Tuning a minibinder against a putative regulatory protein from Bradyrhizobium

The target is a putative regulatory protein from Bradyrhizobium sp., possibly a single domain of it, with this sequence: MENEAEEIEEGIRLAHLAVQLQPNDPIVLTEAAFALAHLSLDLETAITWFDRAIALNPSSALAFGRGALVRVFAGEYVTAAEHADRAMRLSPFDTFTFIFCMARGLSHLFRRELTDALTWLRKANQANPRHASTFLHLASALSHSGQLDDARTAISQLLEMRPMSSVTWQRQHRYSPEDANEYLLEGARMAGLPE

The starting design is an 86-residue minibinder: MSLTEEEEELLEEVRKLILKLLEKKMFQADEDNFEEDLEKFVEELKKIAKKVLKKSNNPKFKEIVRKEVEQAIILFKLFKIIFNRI

Structure prediction before any mutation:
């Protein structure tokens, strides 16, 4: 039985082990990079692995699309949008479409392009209505666009799924750059996310 | 030391089967049943490996197949660890 810290440490170890065992397999690189970014925020290593995967297989929708989300974490919003678009062109009905849509939507949100952000974050929610983080992102985009009733509904859905969600917790566990995360949290607070 | 053409073709088929299984199980993953999901995944991997390992006594071929199985297990565990963090 592992606690959260031990589980994270094991995941980081496994990501590095996977690449060590098969350093030129595009699927291994993609999956390990995605895990490493989420578990350690070593975004430089993760992006290096995504770029290698893309070079080895330029038709990999997952390498582009999961890499797009990680580029949002790194603040590379223009590249993130381009790579998310590429992933959706390569695989228009992918099971992981919600990640591609979320990366595109966040890239617009953090550039203050609210109409496009809402378009893509709604598509992400439609593609996977049970992904809690999408409700947080959607609530923020809705708040900033002045659609507060819809924003409050989205926060209610988030809290049904993750009752301990708060502005403080999200700030302490951010993936995106500090200024982008503060913009996200401002919108979430407007929608009623507890402090 | 080198693989025959037949062994190389078998490896490509093994990789395709493992990828299909991995994708299927990742989409069906249930965080409440991690160990059960892992056991089922490993059982199906062993079936795939057993079929192709019978077709060659080449130690290099057997080592590569075993490494592919090990890698698939690692990727499945990684997915289960990050499932609720995405």
């Amino acid at each position: 039985m592992e606690n959260e810290a031990e589980e994270i440490e094991e995941g980081i170890r496994l990501a590095h082990l996977a690449v060590q065992l098969q350093p030129n397999d595009p699927i291994v690189l993609t999956e390990a990079a995605f895990a490493l970014a989420h578990l350690s925020l070593d975004l430089e290593t993760a992006i290096t692995w995504f770029d290698r995967a893309i070079a080895l297989n330029p038709s990999s929708a997952l390498a582009f699309g999961r890499g797009a989300l990680v580029r949002v974490f790194a603040g590379e919003y223009v590249t993130a949008a381009e790579h998310a678009d590429r992933a959706m062109r390569l695989s228009p009905f992918d099971t992981f479409t919600f990640i591609f849509c979320m990366a595109r939507g966040l890239s617009h949100l953090f550039r203050r392009e609210l109409t496009d952000a809402l378009t893509w974050l709604r598509k992400a929610n439609q593609a996977n209505p049970r992904h809690a983080s999408t409700f947080l992102h959607l609530a923020s985009a809705l708040s900033h666009s002045g659609q507060l009733d819809d924003a409050r509904t989205a926060i209610s859905q988030l809290l049904e799924m993750r009752p301990m969600s708060s502005v403080t917790w999200q700030r302490q566990h951010r993936y995106s750059p500090e200024d982008a995360n503060e913009y996200l949290l401002e919108g979430a607070r407007m929608a009623g996310l507890p402090e | 030391m080198s693989l025959t053409e037949e062994e190389e073709e078998l490896l490509e088929e093994v990789r395709k089967l493992i990828l299909k299984l991995l994708e299927k199980k990742m989409f069906q993953a249930d965080e409440d049943n991690f160990e059960e999901d892992l056991e089922k995944f490993v059982e199906e991997l062993k079936k795939i490996a057993k079929k192709v390992l019978k077709k060659s006594n080449n130690p290099k071929f057997k080592e590569i197949v075993r490494k592919e199985v090990e890698q698939a297990i690692i990727l499945f565990k990684l997915f289960k660890i990050i499932f609720n963090r995405i």

Every structure and outcome here is computed, and none has been tested by experiment.

We begin with E68S+K77F, in the binder's third helix, and the variant ranks lower than the start. E68 only grazes the target's Q22, and serine loses even that. Phenylalanine at 77 lies against the target's L14, just as lysine does. Nearby, the binder's I74 loses the target's L17 and A18, so the ring may crowd its neighbor, though we cannot separate the two substitutions. The starting design remains our baseline, the design to beat.

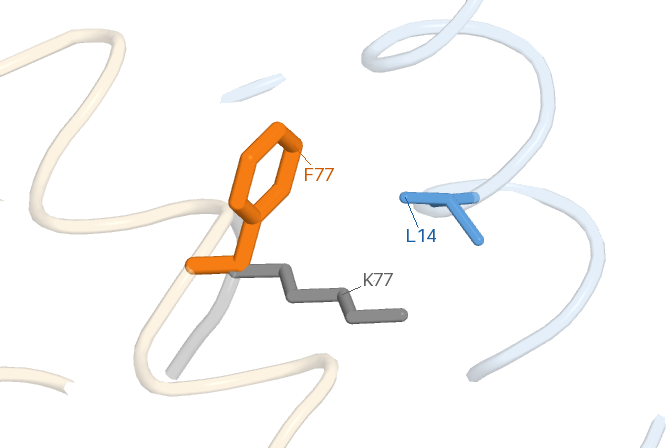
K77F beside the target's L14, with the old side chain in gray, the new one in orange and target residues in blue. Only one of the repeated predictions is pictured each time, with dashes for its possible hydrogen bonds; the text follows the consensus of the predictions, so the two can differ.

Q28K, in the first helix, leaves the ranking essentially unchanged. Neither glutamine nor lysine keeps hold of the target, so the added charge has no evident partner. We keep Q28.

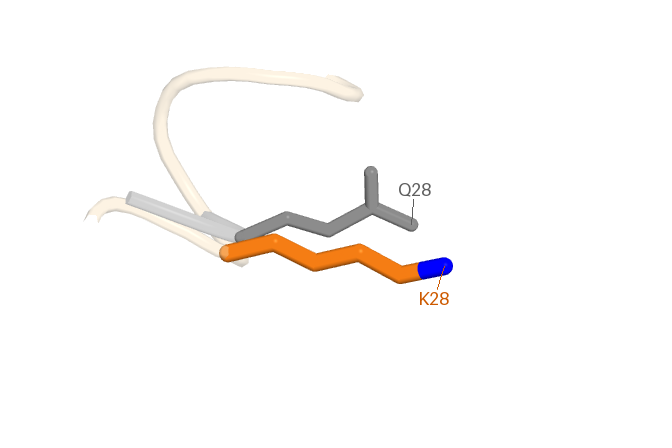
Q28K, with the old binder laid onto the new pose and no target residue near enough to draw.

Next comes F27A+V52T, a better predicted binder. Alanine in the first helix still reaches the target's T95, while position 52, in the second helix, stays out of the interface. Elsewhere, the binder's R15 gains a salt bridge to the target's D25, its Q71 a hydrogen bond to Q22, and its F79 a contact with F96. Perhaps removing the ring lets the helices settle differently, but V52T could also contribute. This pair becomes the baseline.

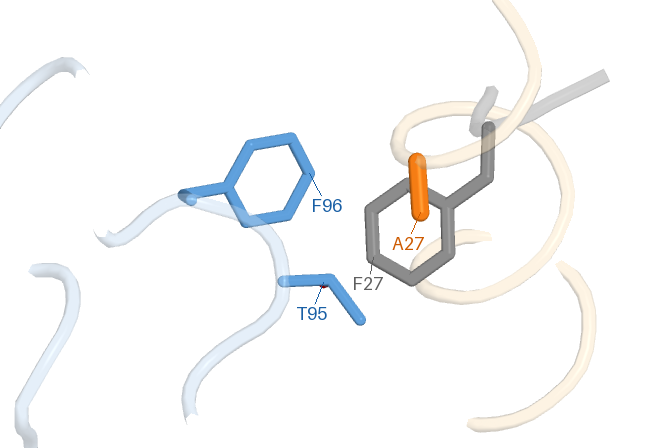
F27A with the target's T95 and F96.

Q71V, in the third helix, is predicted to stabilize the complex. Glutamine hydrogen-bonds to the target's Q22 and the backbone of A18. Valine gives up those bonds, stays against Q22 and V28, and adds L21, which the binder's K67 and E70 now touch as well. A compact, nonpolar side chain seems to suit this largely greasy patch better than a longer, polar one. Here a single substitution earns the credit, and we carry it forward.

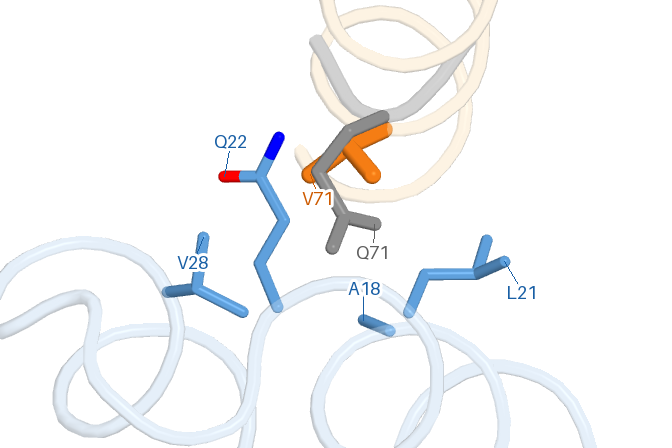
Q71V among the target's A18, L21, Q22 and V28.

With M26S, back in the first helix, we get a poorer predicted binder. Methionine rests against the target's F96, and serine no longer engages the target. A long, flexible sulfur-containing side chain fits well along an aromatic ring, and losing that fit probably explains the drop. M26 stays.

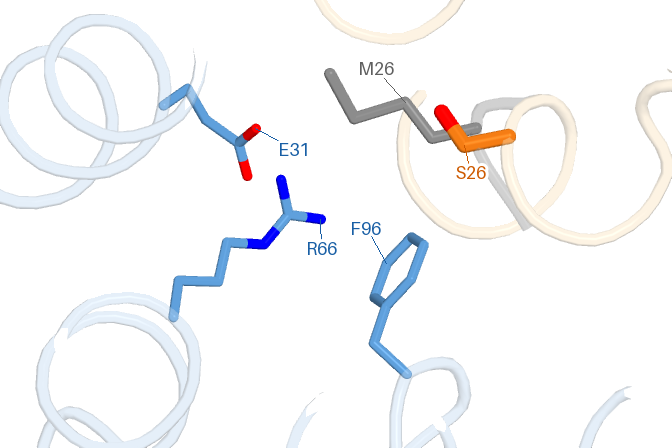
M26S near the target's E31, R66 and F96.

D30F+K67R ranks about level with the baseline. The loop residue D30 only brushes the target's R130, whereas phenylalanine meets F96 and F98. Meanwhile, arginine at 67 has a weaker hold than lysine on the target's L21. A gain and a loss may cancel, or neither may matter much. We take neither forward.

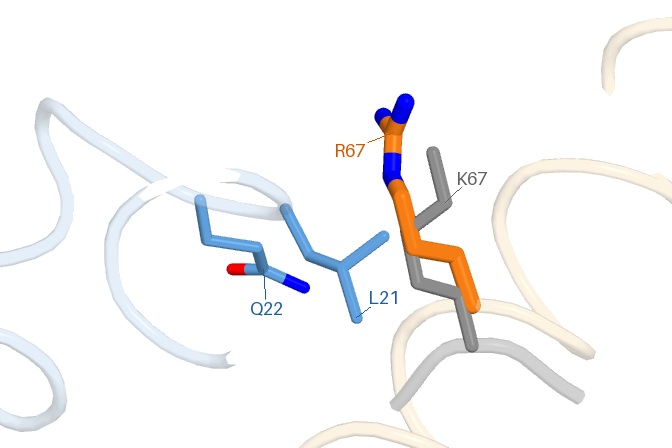
K67R beside the target's L21 and Q22.

Now we make three substitutions in the third helix, E68R+E70R+I81L, and the variant ranks higher. Arginine at 68 loses glutamate's hydrogen bond to the target's Q22, arginine at 70 stays on L21, and leucine at 81 keeps E7 but leaves L39. The binder's F79 and I86 pick up the target's F96 and I99, respectively, while its K77 leaves L14 and its R85 loses a salt bridge to E7. These mixed changes offer no clear explanation. More positive charge might suit an acidic target, but no substitution is isolated. All three enter the baseline.

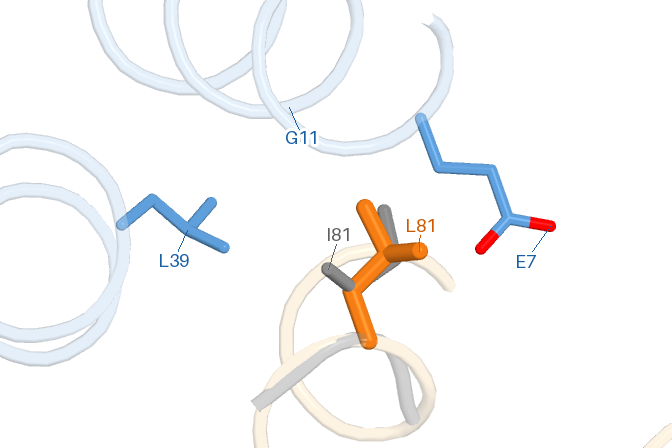
I81L with the target's E7, G11 and L39.

L19K+A27V+R70A is predicted to bind worse. Lysine at 19 still meets the target's I27, and valine at 27 still meets T95, but alanine at 70 falls short of L21. The salt bridge from the binder's R15 to the target's D25 also disappears. A charge beside a hydrophobic residue, renewed bulk at 27 and the lost contacts are all plausible costs. The baseline stands.

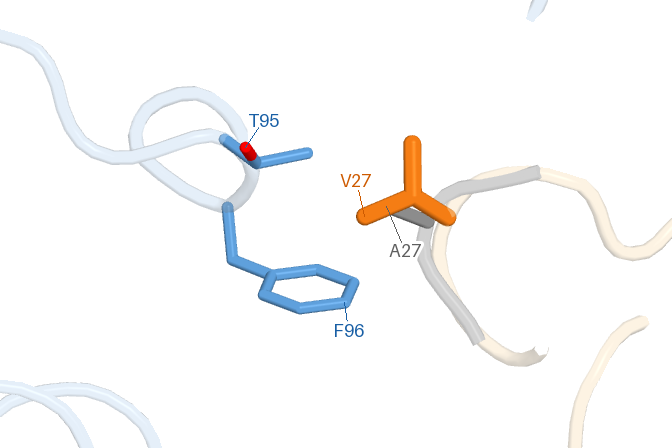
A27V beside the target's T95 and F96.

D32E makes no appreciable difference to the prediction. This loop position has no lasting contact with the target in either form, and the substitution lengthens the side chain without changing its charge. We leave D32 in place.

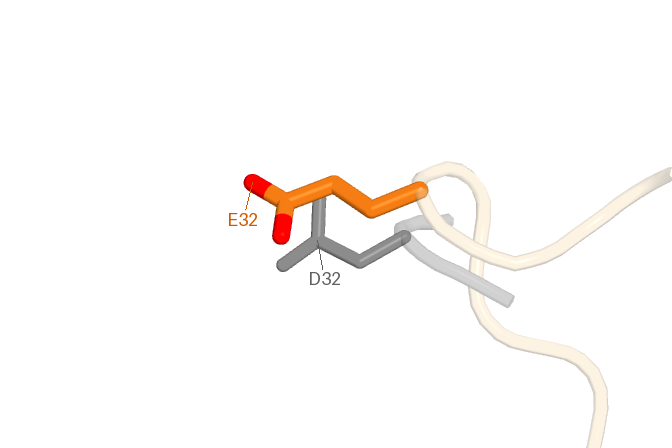
D32E, with no target residue close enough to show.

I74Y+F83A+I86M, toward the binder's C-terminus, is expected to hurt binding. Tyrosine at 74 keeps the target's L14 and L17, and alanine at 83 gives up a marginal contact with H131. Methionine at 86 preserves the backbone hydrogen bonds to the target's H131 and S133 and still touches F34 and H38, but no longer nestles against I99 and H131. Branched isoleucine may fill this site better, although the binder's R70 also loses L21 and the blame could be shared. We drop all three.

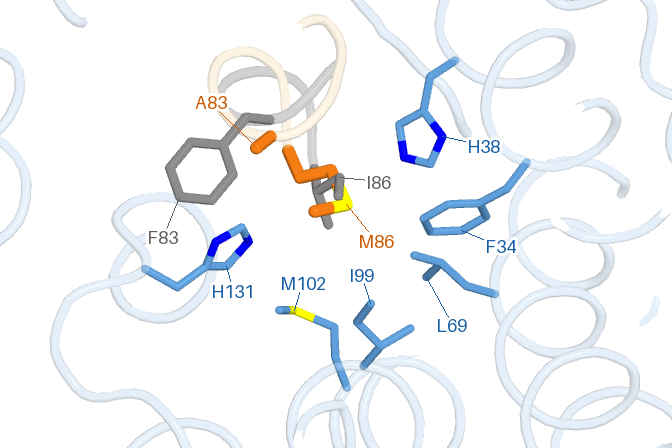
I86M and F83A with the target's F34, H38, L69, I99, M102 and H131.

For L11I+E31I, the ranking hardly moves. Neither position, one in the first helix and one in a loop, engages the target before or after. The binder's R68 does gain a hydrogen bond to the target's Q22 and a salt bridge to D25, a reminder that extra polar contacts need not improve a prediction. The baseline is unchanged.

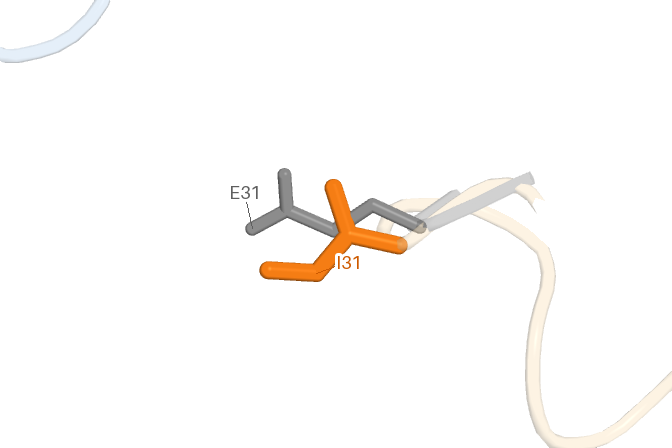
E31I, with no target residue within drawing range.

K67R, this time alone, is predicted to bind about as well as the baseline. Arginine keeps lysine's contact with the target's L21 and adds a hydrogen bond to its backbone, while the binder's I86 slips from I99. Either long, basic side chain appears to serve, and we retain lysine.

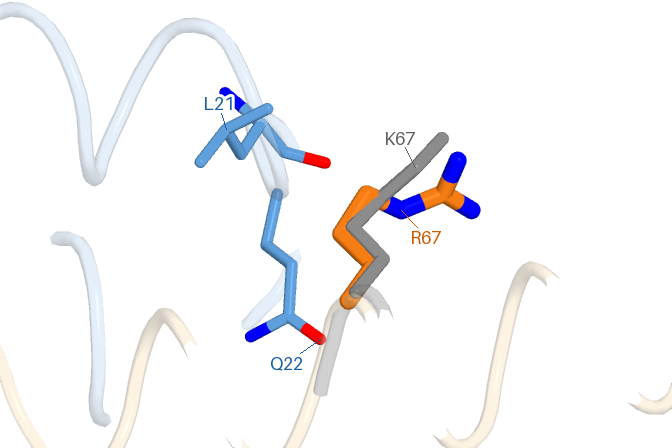
K67R next to the target's L21 and Q22.

R15H, in the first helix, also comes out roughly even. The salt bridge to the target's D25 becomes a hydrogen bond, and the binder's F79 and F83 gain contacts with the target's R66 and F98, respectively. This suggests that a polar partner for D25 need not carry a full charge. We stay with R15.

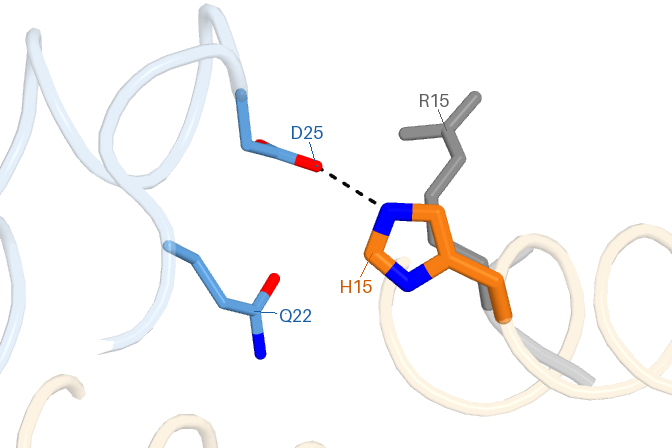
R15H with the target's Q22 and D25.

With L19I+R70E, the variant ranks neither higher nor lower. Isoleucine takes over leucine's contact with the target's I27, and glutamate lies against L21 as arginine does, although the binder's K67 leaves that residue. Since the charge reversal is tolerated here, the carbon stem at 70 may matter more than its tip. Neither substitution is kept.

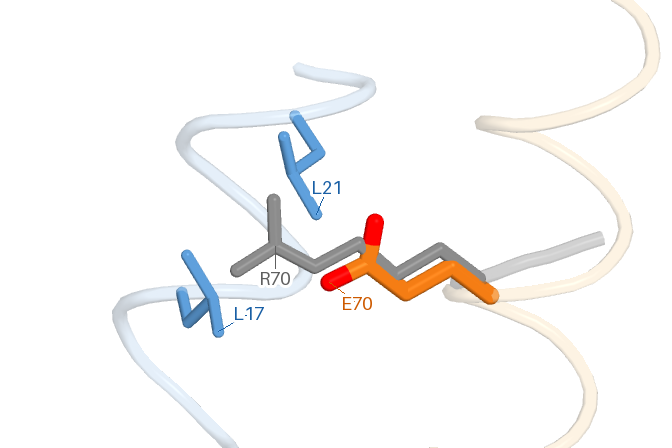
R70E near the target's L17 and L21.

N84D, late in the third helix, has little predicted effect. Both residues make a backbone hydrogen bond to the target's R162, and the new negative charge forms no salt bridge with it. A bond made through the backbone can survive a change of side chain. N84 remains.

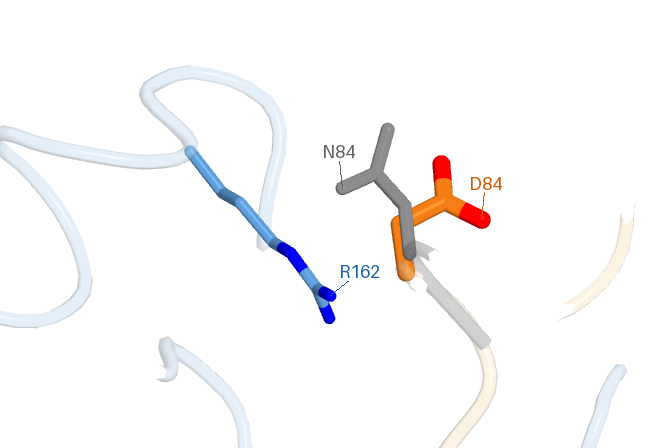
N84D beside the target's R162.

R70K+L81P is predicted to destabilize the complex severely. Lysine still touches the target's L21, and proline touches E7 and even adds L39, though the binder's F79 loses F96. Those contacts hardly account for so large a fall. Proline lacks the amide hydrogen needed for helical hydrogen bonding, so it probably strains the binder's main interface helix. That makes it the likelier cause, although it is not tested alone. We discard the pair.

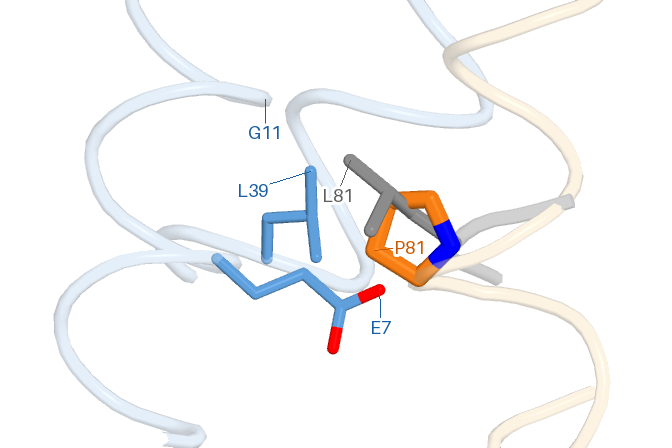
L81P with the target's E7, G11 and L39.

R85A, at the end of the third helix, is about as good a predicted binder as the baseline. Arginine forms a salt bridge with the target's E4 and leans on I8, while alanine gives up both and touches Y175 instead. The salt bridge appears dispensable, perhaps because water competes for it or the new contact compensates. We keep R85.

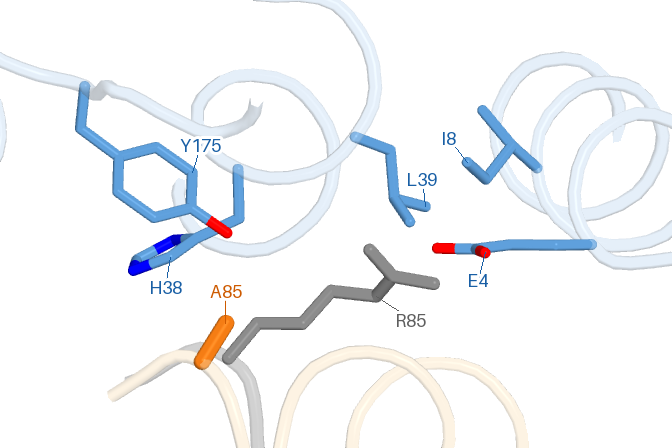
R85A among the target's E4, I8, H38, L39 and Y175.

The best design therefore carries F27A+V52T+E68R+E70R+Q71V+I81L. It ranks far higher than the start, and its interface is predicted with confidence. Its sequence is: MSLTEEEEELLEEVRKLILKLLEKKMAQADEDNFEEDLEKFVEELKKIAKKTLKKSNNPKFKEIVRKRVRVAIILFKLFKLIFNRI

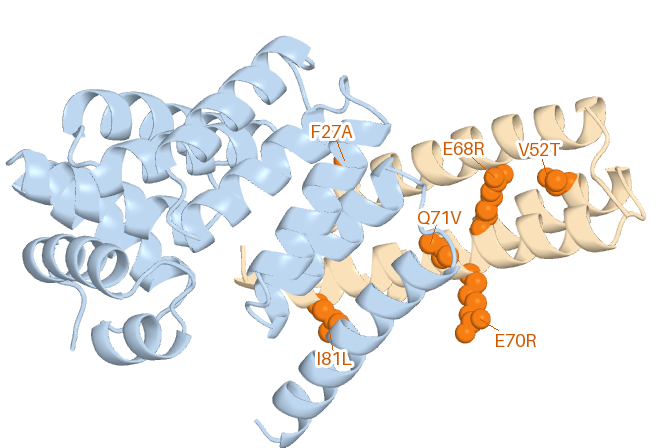
The final complex, with the target in pale blue, the binder in pale orange and side chains that differ from the start as orange spheres.

So what does this target want? The predictions favor an unbroken helix with a hydrophobic face. The binder's V71 meets the target's L21, Q22 and V28, its I74 covers L14 and L17, and its L75 meets V28 and E31. Further along, the binder's L78 and I82 lie across a surface that includes the target's G11, A15, F34, A35 and L39, and its I86 sits among F34, H38, I99 and H131. Of these positions, 71 gives the clearest lesson, favoring compact valine over glutamine, while 75, 78 and 82 are never varied.

Around that core, the predictions favor a long nonpolar side chain at binder position 26, joining F79 against the target's F96. More tentatively, they favor a small residue at 27, leucine or isoleucine at 19, and long side chains at 67 and 70 to cover the target's L21. The salt bridges from the binder's 15 and 85 look replaceable. Avoid shrinking 26 to serine, be wary of aromatic rings at 74 and 77, which appear only in lower-ranking combinations, and keep proline out of the interface helix.